Target, a Cache domain-containing protein from Lachnospiraceae: MDHNEEQQDEVVEHLKEIKEQGAFEKIGVVDLTGRSLDDTGKTEKIQDTEFLNSMYHNQNYVSNVQDISDTMMIAVPITRNGQVTGAIWGYYSISRI

Starting design, a 63-residue minibinder: MKLIYEYTDKNGEYTAKVYERDDGFYLGAVVKNNGEVRGTFTTKSRYEAIAYAALKLYAEELQ

In silico complex, binder last:
Amino acid sequence: MDHNEEQQDEVVEHLKEIKEQGAFEKIGVVDLTGRSLDDTGKTEKIQDTEFLNSMYHNQNYVSNVQDISDTMMIAVPITRNGQVTGAIWGYYSISRI
Amino acid sequence: MKLIYEYTDKNGEYTAKVYERDDGFYLGAVVKNNGEVRGTFTTKSRYEAIAYAALKLYAEELQ
């Protein structure tokens, strides 16, 4: 398990790189229990059941972000040997033109 | 189809690609350096396809 402070810092640095490459406003990883780590190092519990259910079925998830105009959220499952172990999620804006 | 986004990770193992189709849809994909397609996603949103390809590339790196 990658829960120690040194491994979290490495994950956060990788998230920042992908954030820039994909032009995300915010990006993070989450495990199957809903525990999430974002690109600023903040942790939180995700309770969005549609999101978590999509992960369990190895499906991408796309949704509007409540209270943020013109921002969408997308999540992609992380699999190992065909089994979902978590997901990567990101917020992106559709109004940056 | 027109390639509109391409990014290869620093190790050269995975490449994220997005294509604009003639019908106005976008195809996001991640390909491994052996030619294997790791995932695809089709959508009408350019930004969604790019977001998918970038996230999927990172998902493959974490496996």

The site centres on a hydrophobic patch formed by target Phe24, Ile27, Ile74, Val76, Ile88 and Trp89. It is bordered by target Tyr92, Asn60, Ile78 and Arg80, and by a helical stretch bearing His14, Ile18 and Gln21. The binder lays its helix across the patch, with Leu55 in the middle, while its first strand reaches target Gln21. All structures and outcomes here are computed from predicted models of the interface, and none is measured.

## Mutant 1: position 50

With p.Ile50Arg, predicted affinity rises over the starting design. The isoleucine, on the binder helix, only grazes target Gly22, whereas arginine hydrogen-bonds to the backbone of target Gln21. A long hydrogen-bond donor probably suits the end of this target helix, where backbone carbonyls tend to be exposed. This mutant becomes the template, the best design so far, on which further changes are made.

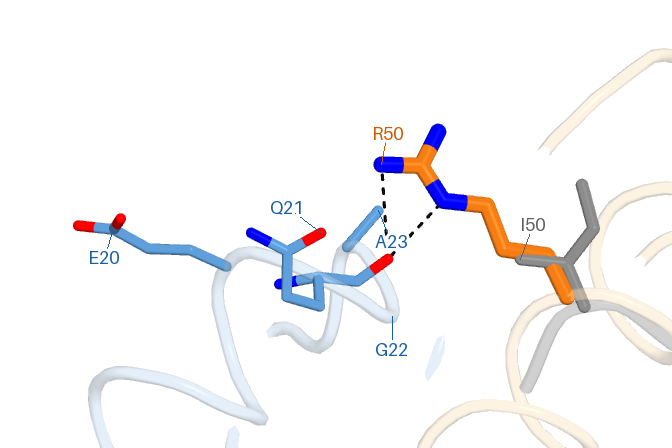
Binder p.Ile50Arg, with the old side chain in gray, the new one in orange and target Glu20, Gln21, Gly22 and Ala23 in blue. In every panel, a dashed line is a polar contact in that particular model; the description keeps to bonds found in a majority of the models.

## Mutant 2: position 7

The p.Tyr7Leu mutant comes out behind the template in the prediction. Tyrosine on the first strand rests against target Gln21, which the shorter leucine hardly reaches. Neighbouring binder Tyr5 also loses its hydrogen bonds to that glutamine, so the ring may help seat this whole edge. Tyr7 stays.

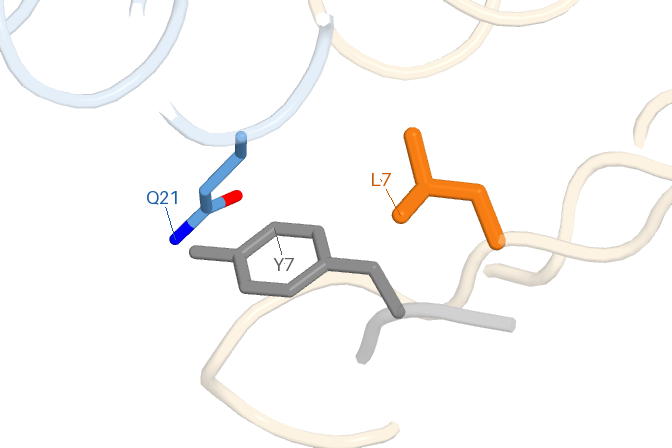
Binder p.Tyr7Leu beside target Gln21.

## Mutant 3: position 45

The change p.Ser45Asp leaves predicted affinity about where it was. This loop serine just brushes target Ile94, and aspartate makes only marginal contact with target Tyr92 and Ile94. The new charge apparently finds no partner, and the template keeps serine.

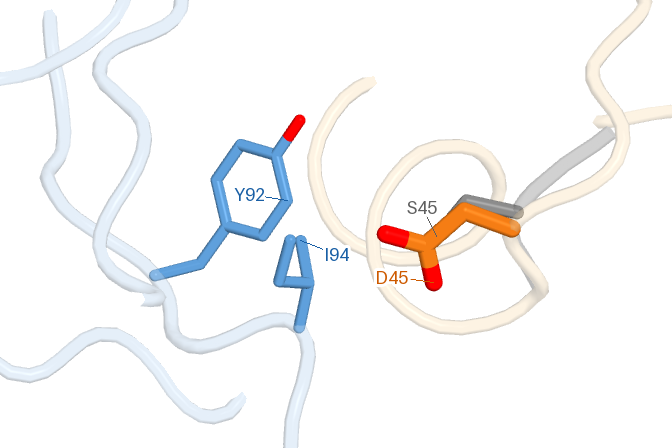
Binder p.Ser45Asp with target Tyr92 and Ile94.

## Mutant 4: position 59

With p.Ala59Phe, the design is far less likely to bind, by the model. The helix alanine lies in light contact with target Val76, Pro77, Ile78 and Ile88. The mutant cannot be placed reliably on the target, so its contacts are unknown. A phenyl ring may simply be too large for the gap. Ala59 stays.

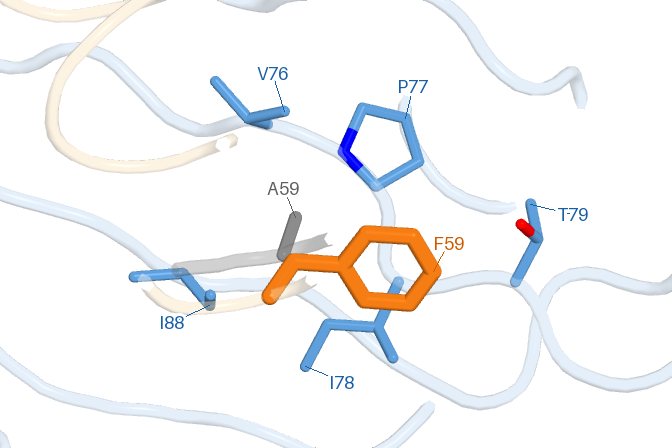
Binder p.Ala59Phe among target Val76, Pro77, Ile78, Thr79 and Ile88.

## Mutant 5: position 54

The prediction puts p.Ala54Glu roughly level with the template. Alanine on the helix skims target Ile18, Gln21, Gly22 and Phe24, while glutamate leans against target Tyr92 and hydrogen-bonds to it. Around target Gln21, binder Tyr5 loses its hydrogen bonds and binder Tyr7 trades packing for hydrogen bonding. Gains and losses seem to cancel, and the change is dropped.

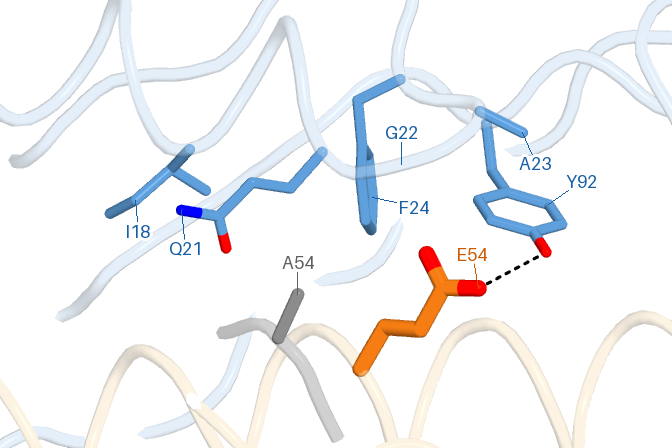
Binder p.Ala54Glu with target Ile18, Gln21, Phe24 and Tyr92.

## Mutant 6: position 52

Predicted affinity holds steady with p.Tyr52Glu. The helix tyrosine lies against target Asn60 and Val76. Glutamate instead hydrogen-bonds to that asparagine and touches target Ile74. This partly polar border appears to accept either kind of contact. The template keeps Tyr52.

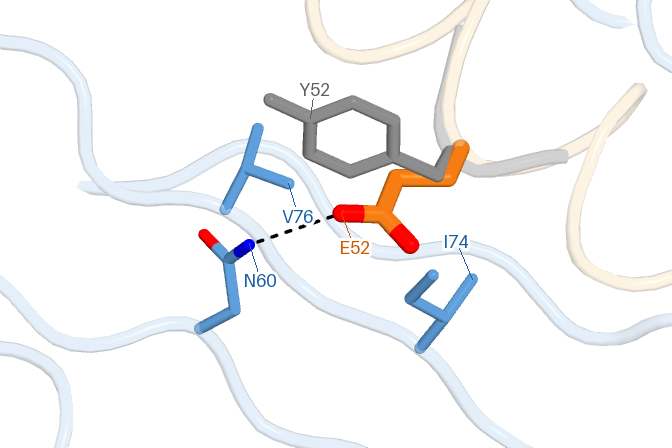
Binder p.Tyr52Glu near target Asn60, Ile74 and Val76.

## Mutant 7: position 50

Predicted affinity falls with p.Arg50Gln. Arginine's hydrogen bond to the backbone of target Gln21 gives way to a faint contact with target Tyr92, and binder Tyr5 loses its bonds to Gln21 too. Glutamine can donate hydrogen bonds, but probably lacks the reach needed here. Arg50 stays.

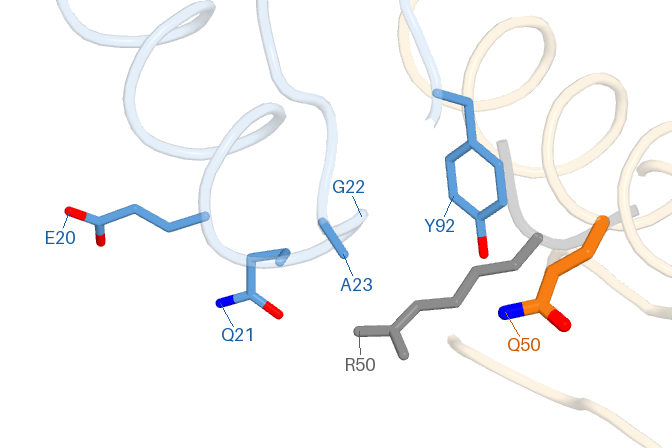
Binder p.Arg50Gln with target Gln21, Gly22 and Tyr92.

## Mutant 8: position 50

The p.Arg50Tyr mutant is less likely to bind than the template, by the model. Tyrosine finds no stable contact with the target, and the hydrogen bonds from binder positions 50 and 5 to target Gln21 disappear. Bulk alone seems a poor substitute for arginine's flexible reach, so the template is unchanged.

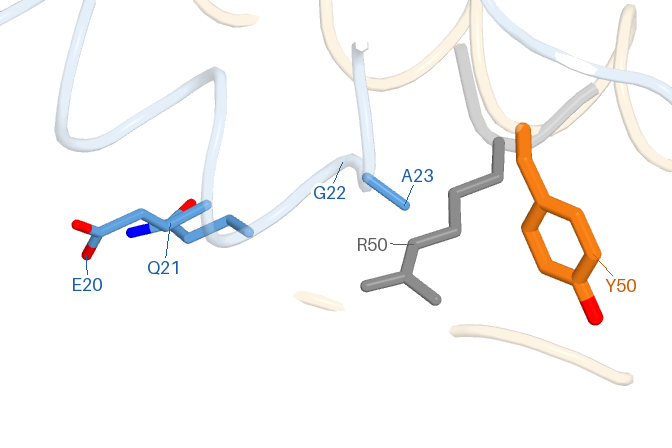
Binder p.Arg50Tyr beside target Glu20, Gln21, Gly22 and Ala23.

## Mutant 9: position 61

The change p.Glu61Met makes little difference to the prediction. Glutamate, late in the binder helix, hydrogen-bonds to target His14, while methionine has no lasting partner. That bond probably contributes little, as is common where water competes for polar groups. Glu61 is retained.

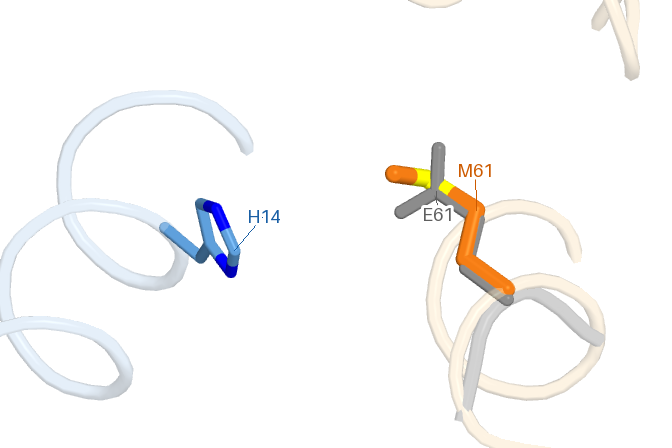
Binder p.Glu61Met and target His14.

## Mutant 10: position 5

The p.Tyr5Phe mutant comes out ahead in the prediction. Tyrosine on the first strand hydrogen-bonds to the backbone and side chain of target Gln21. Phenylalanine, lacking the hydroxyl, settles against that residue instead, and binder Gln63 gains a hydrogen bond to target Thr79. The ring may supply useful contact without the cost of stripping water from a hydroxyl. The template now carries Phe5 and Arg50.

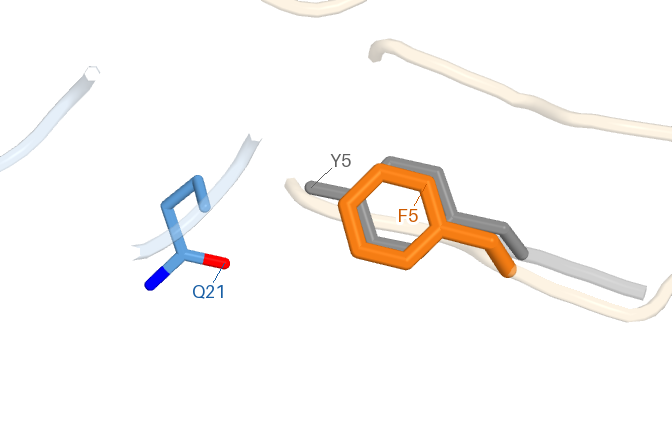
Binder p.Tyr5Phe next to target Gln21.

## Mutant 11: position 62

With p.Leu62Gln, predicted affinity rises sharply. Leucine at the end of the helix contacts target Ile78 and Ile88. Glutamine keeps the Ile78 contact and restores a backbone hydrogen bond to target Arg80 that the starting design had. Binder Tyr58 gains contact with target Val29 and Ile78, and binder Ala59 with Ile78, although binder Glu48 loses a hydrogen bond to target Tyr92. The benefit plausibly comes from closer seating of the helix end. Gln62 joins the template.

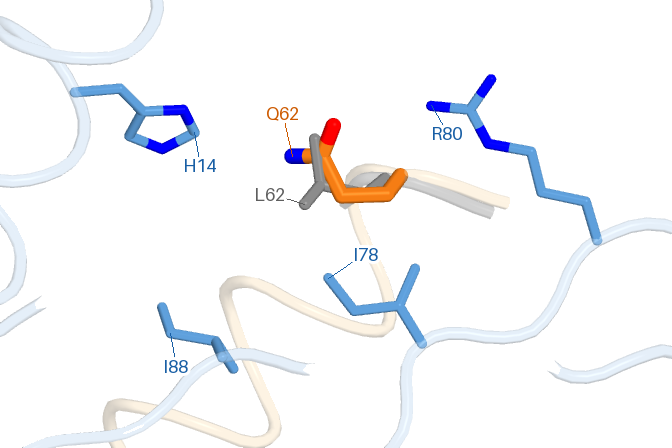
Binder p.Leu62Gln with target His14, Ile78, Arg80 and Ile88.

## Mutant 12: position 54

The p.Ala54Leu mutant is about as likely to bind as the new template, by the model. Leucine presses against target Gln21 and Phe24, which alanine only skims. However, binder Phe5 loses contact with that glutamine, and binder Arg50 shifts its hydrogen bond to the backbone of target Gly22. As with glutamate, a larger residue here seems to displace about as much as it adds. Ala54 stays.

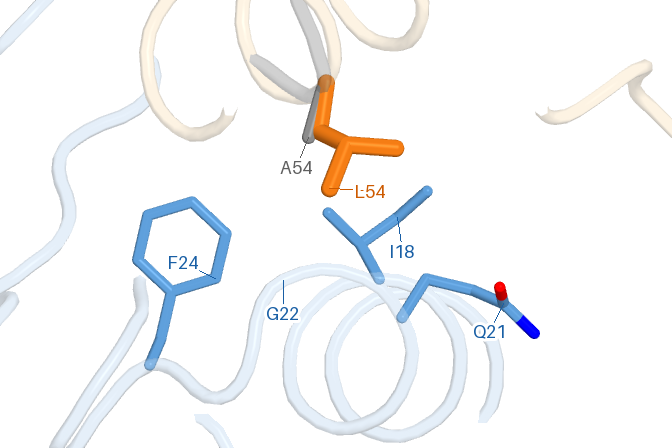
Binder p.Ala54Leu among target Ile18, Gln21, Gly22 and Phe24.

## Mutant 13: position 51

Predicted affinity falls steeply with p.Ala51Ser. Both helix residues sit against target Phe24 and Tyr92, and serine even adds a hydrogen bond to the backbone of target Gly22. The contacts alone do not explain the drop. One possibility is that burying a hydroxyl between aromatic rings costs more than the bond repays. The template keeps Ala51.

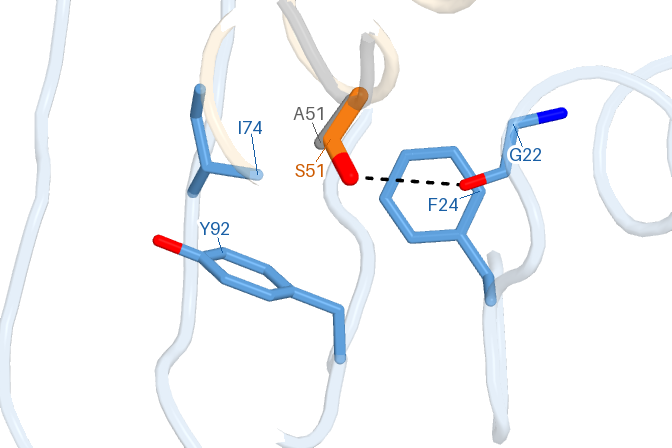
Binder p.Ala51Ser with target Gly22, Phe24, Ile74 and Tyr92.

## Mutant 14: position 58

The p.Tyr58Lys mutant comes out far behind in the prediction. The helix tyrosine spans target His14, Leu15, Ile18, Val29, Ile78 and Ile88. Lysine retains only His14 and Ile88, with a hydrogen bond to the histidine. A narrow, charged side chain probably leaves this largely hydrophobic pocket underfilled. Tyr58 stays.

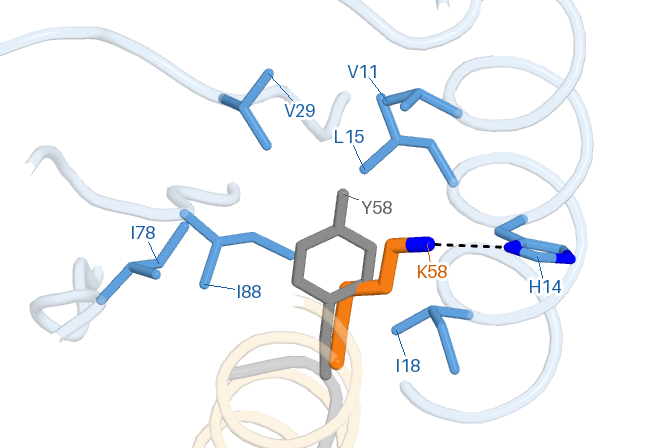
Binder p.Tyr58Lys among target His14, Leu15, Ile18, Val29, Ile78 and Ile88.

## Mutant 15: position 45

With p.Ser45Ile, predicted affinity is essentially unchanged. The loop serine has no consistent target contact in this template, whereas isoleucine meets target Ile94. Nearby, binder Tyr47 loses contact with target Tyr92 and picks up target Ala23. Extra hydrophobic contact at this rim seems to add little, and the change is not carried forward.

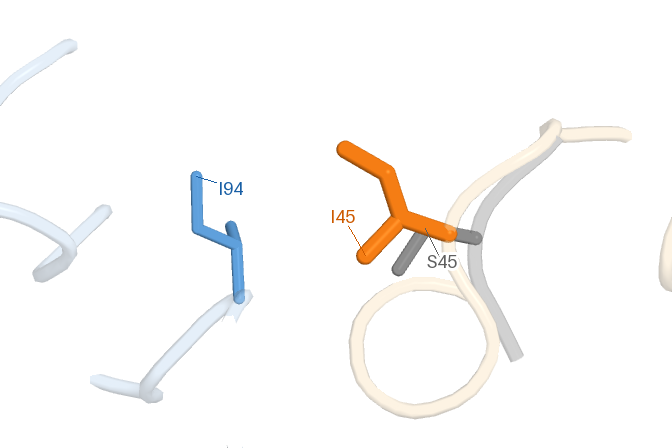
Binder p.Ser45Ile beside target Ile94.

## Mutant 16: position 7

The change p.Tyr7Gln makes the design less likely to bind, by the model. Glutamine hydrogen-bonds to target Gln21, but the tyrosine's packing there is lost, along with that of binder Phe5. Together with the leucine result, this suggests that a broad ring serves this strand position better than a polar bond. Tyr7 is retained.

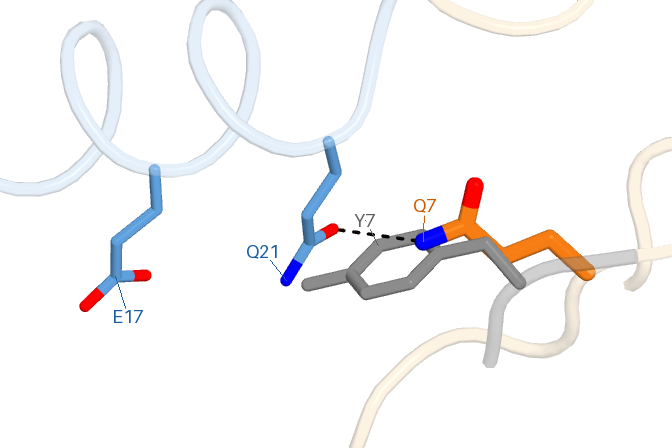
Binder p.Tyr7Gln with target Glu17 and Gln21.

## Mutant 17: position 50

Repeated on the template that now has Phe5 and Gln62, p.Arg50Tyr comes out far behind in the prediction. Arginine bonds to the backbone of target Gln21 and lies against target Gly22, while tyrosine again holds no contact. Binder Phe5 and Tyr7 also lose their packing against Gln21, suggesting that arginine helps organize this edge. Arg50 stays.

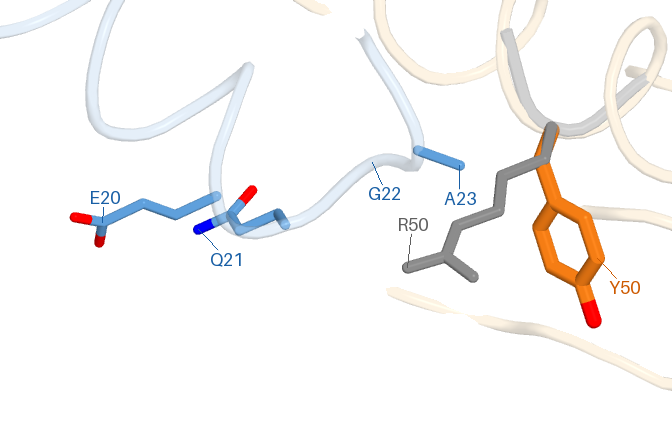
Binder p.Arg50Tyr with target residues Glu20 through Ala23.

## Mutant 18: position 41

The p.Phe41Leu mutant is on a par with the template in the prediction. Phenylalanine on the fourth strand only brushes target Asn60, and leucine makes no persistent contact. There is apparently little to lose here, and the template keeps Phe41.

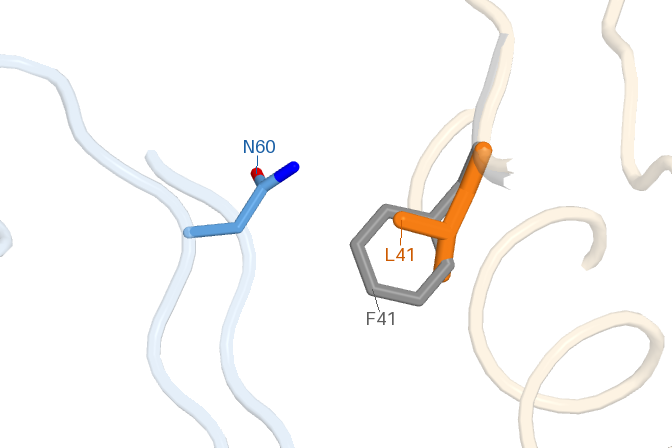
Binder p.Phe41Leu near target Asn60.

## The resulting design

The best design overall is mutant 11, which carries p.Tyr5Phe/p.Ile50Arg/p.Leu62Gln. Its predicted affinity is far above that of the starting design, and its interface is modelled with confidence.

Final sequence: MKLIFEYTDKNGEYTAKVYERDDGFYLGAVVKNNGEVRGTFTTKSRYEARAYAALKLYAEEQQ

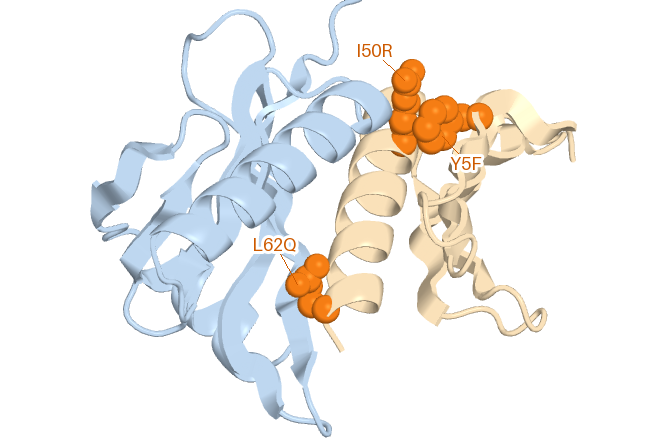
The whole final complex, with the target in pale blue, the binder in pale orange and the side chains of p.Tyr5Phe/p.Ile50Arg/p.Leu62Gln as orange spheres.

## What the target wants

The predictions favor a binder helix with a closely fitted, mostly nonpolar face. On the binder, that means a large aromatic at 58 for the pocket around target Ile18 and Ile88, alanine at 51 against target Phe24 and Tyr92, and a small residue at 59. Binder Leu55 occupies the central patch, and binder Tyr47 and Glu48 cover target Tyr92, though these positions are never varied.

At the edges, the predictions favor arginine at binder position 50, reaching the backbone of target Gln21, with binder Phe5 and Tyr7 laying their rings against the same residue. Glutamine is preferred to leucine at binder position 62, beside target Ile78 and Arg80. Binder positions 41, 45, 52, 54 and 61 tolerate the changes tried without benefiting.

The changes to avoid, by the model, are a hydroxyl at binder position 51, a bulky ring at 59, lysine at 58, and loss of the ring at 7 or the arginine at 50. An added hydrogen bond is a poor guide by itself: binder Ser51, Lys58 and Gln7 each form one, and predicted affinity falls every time.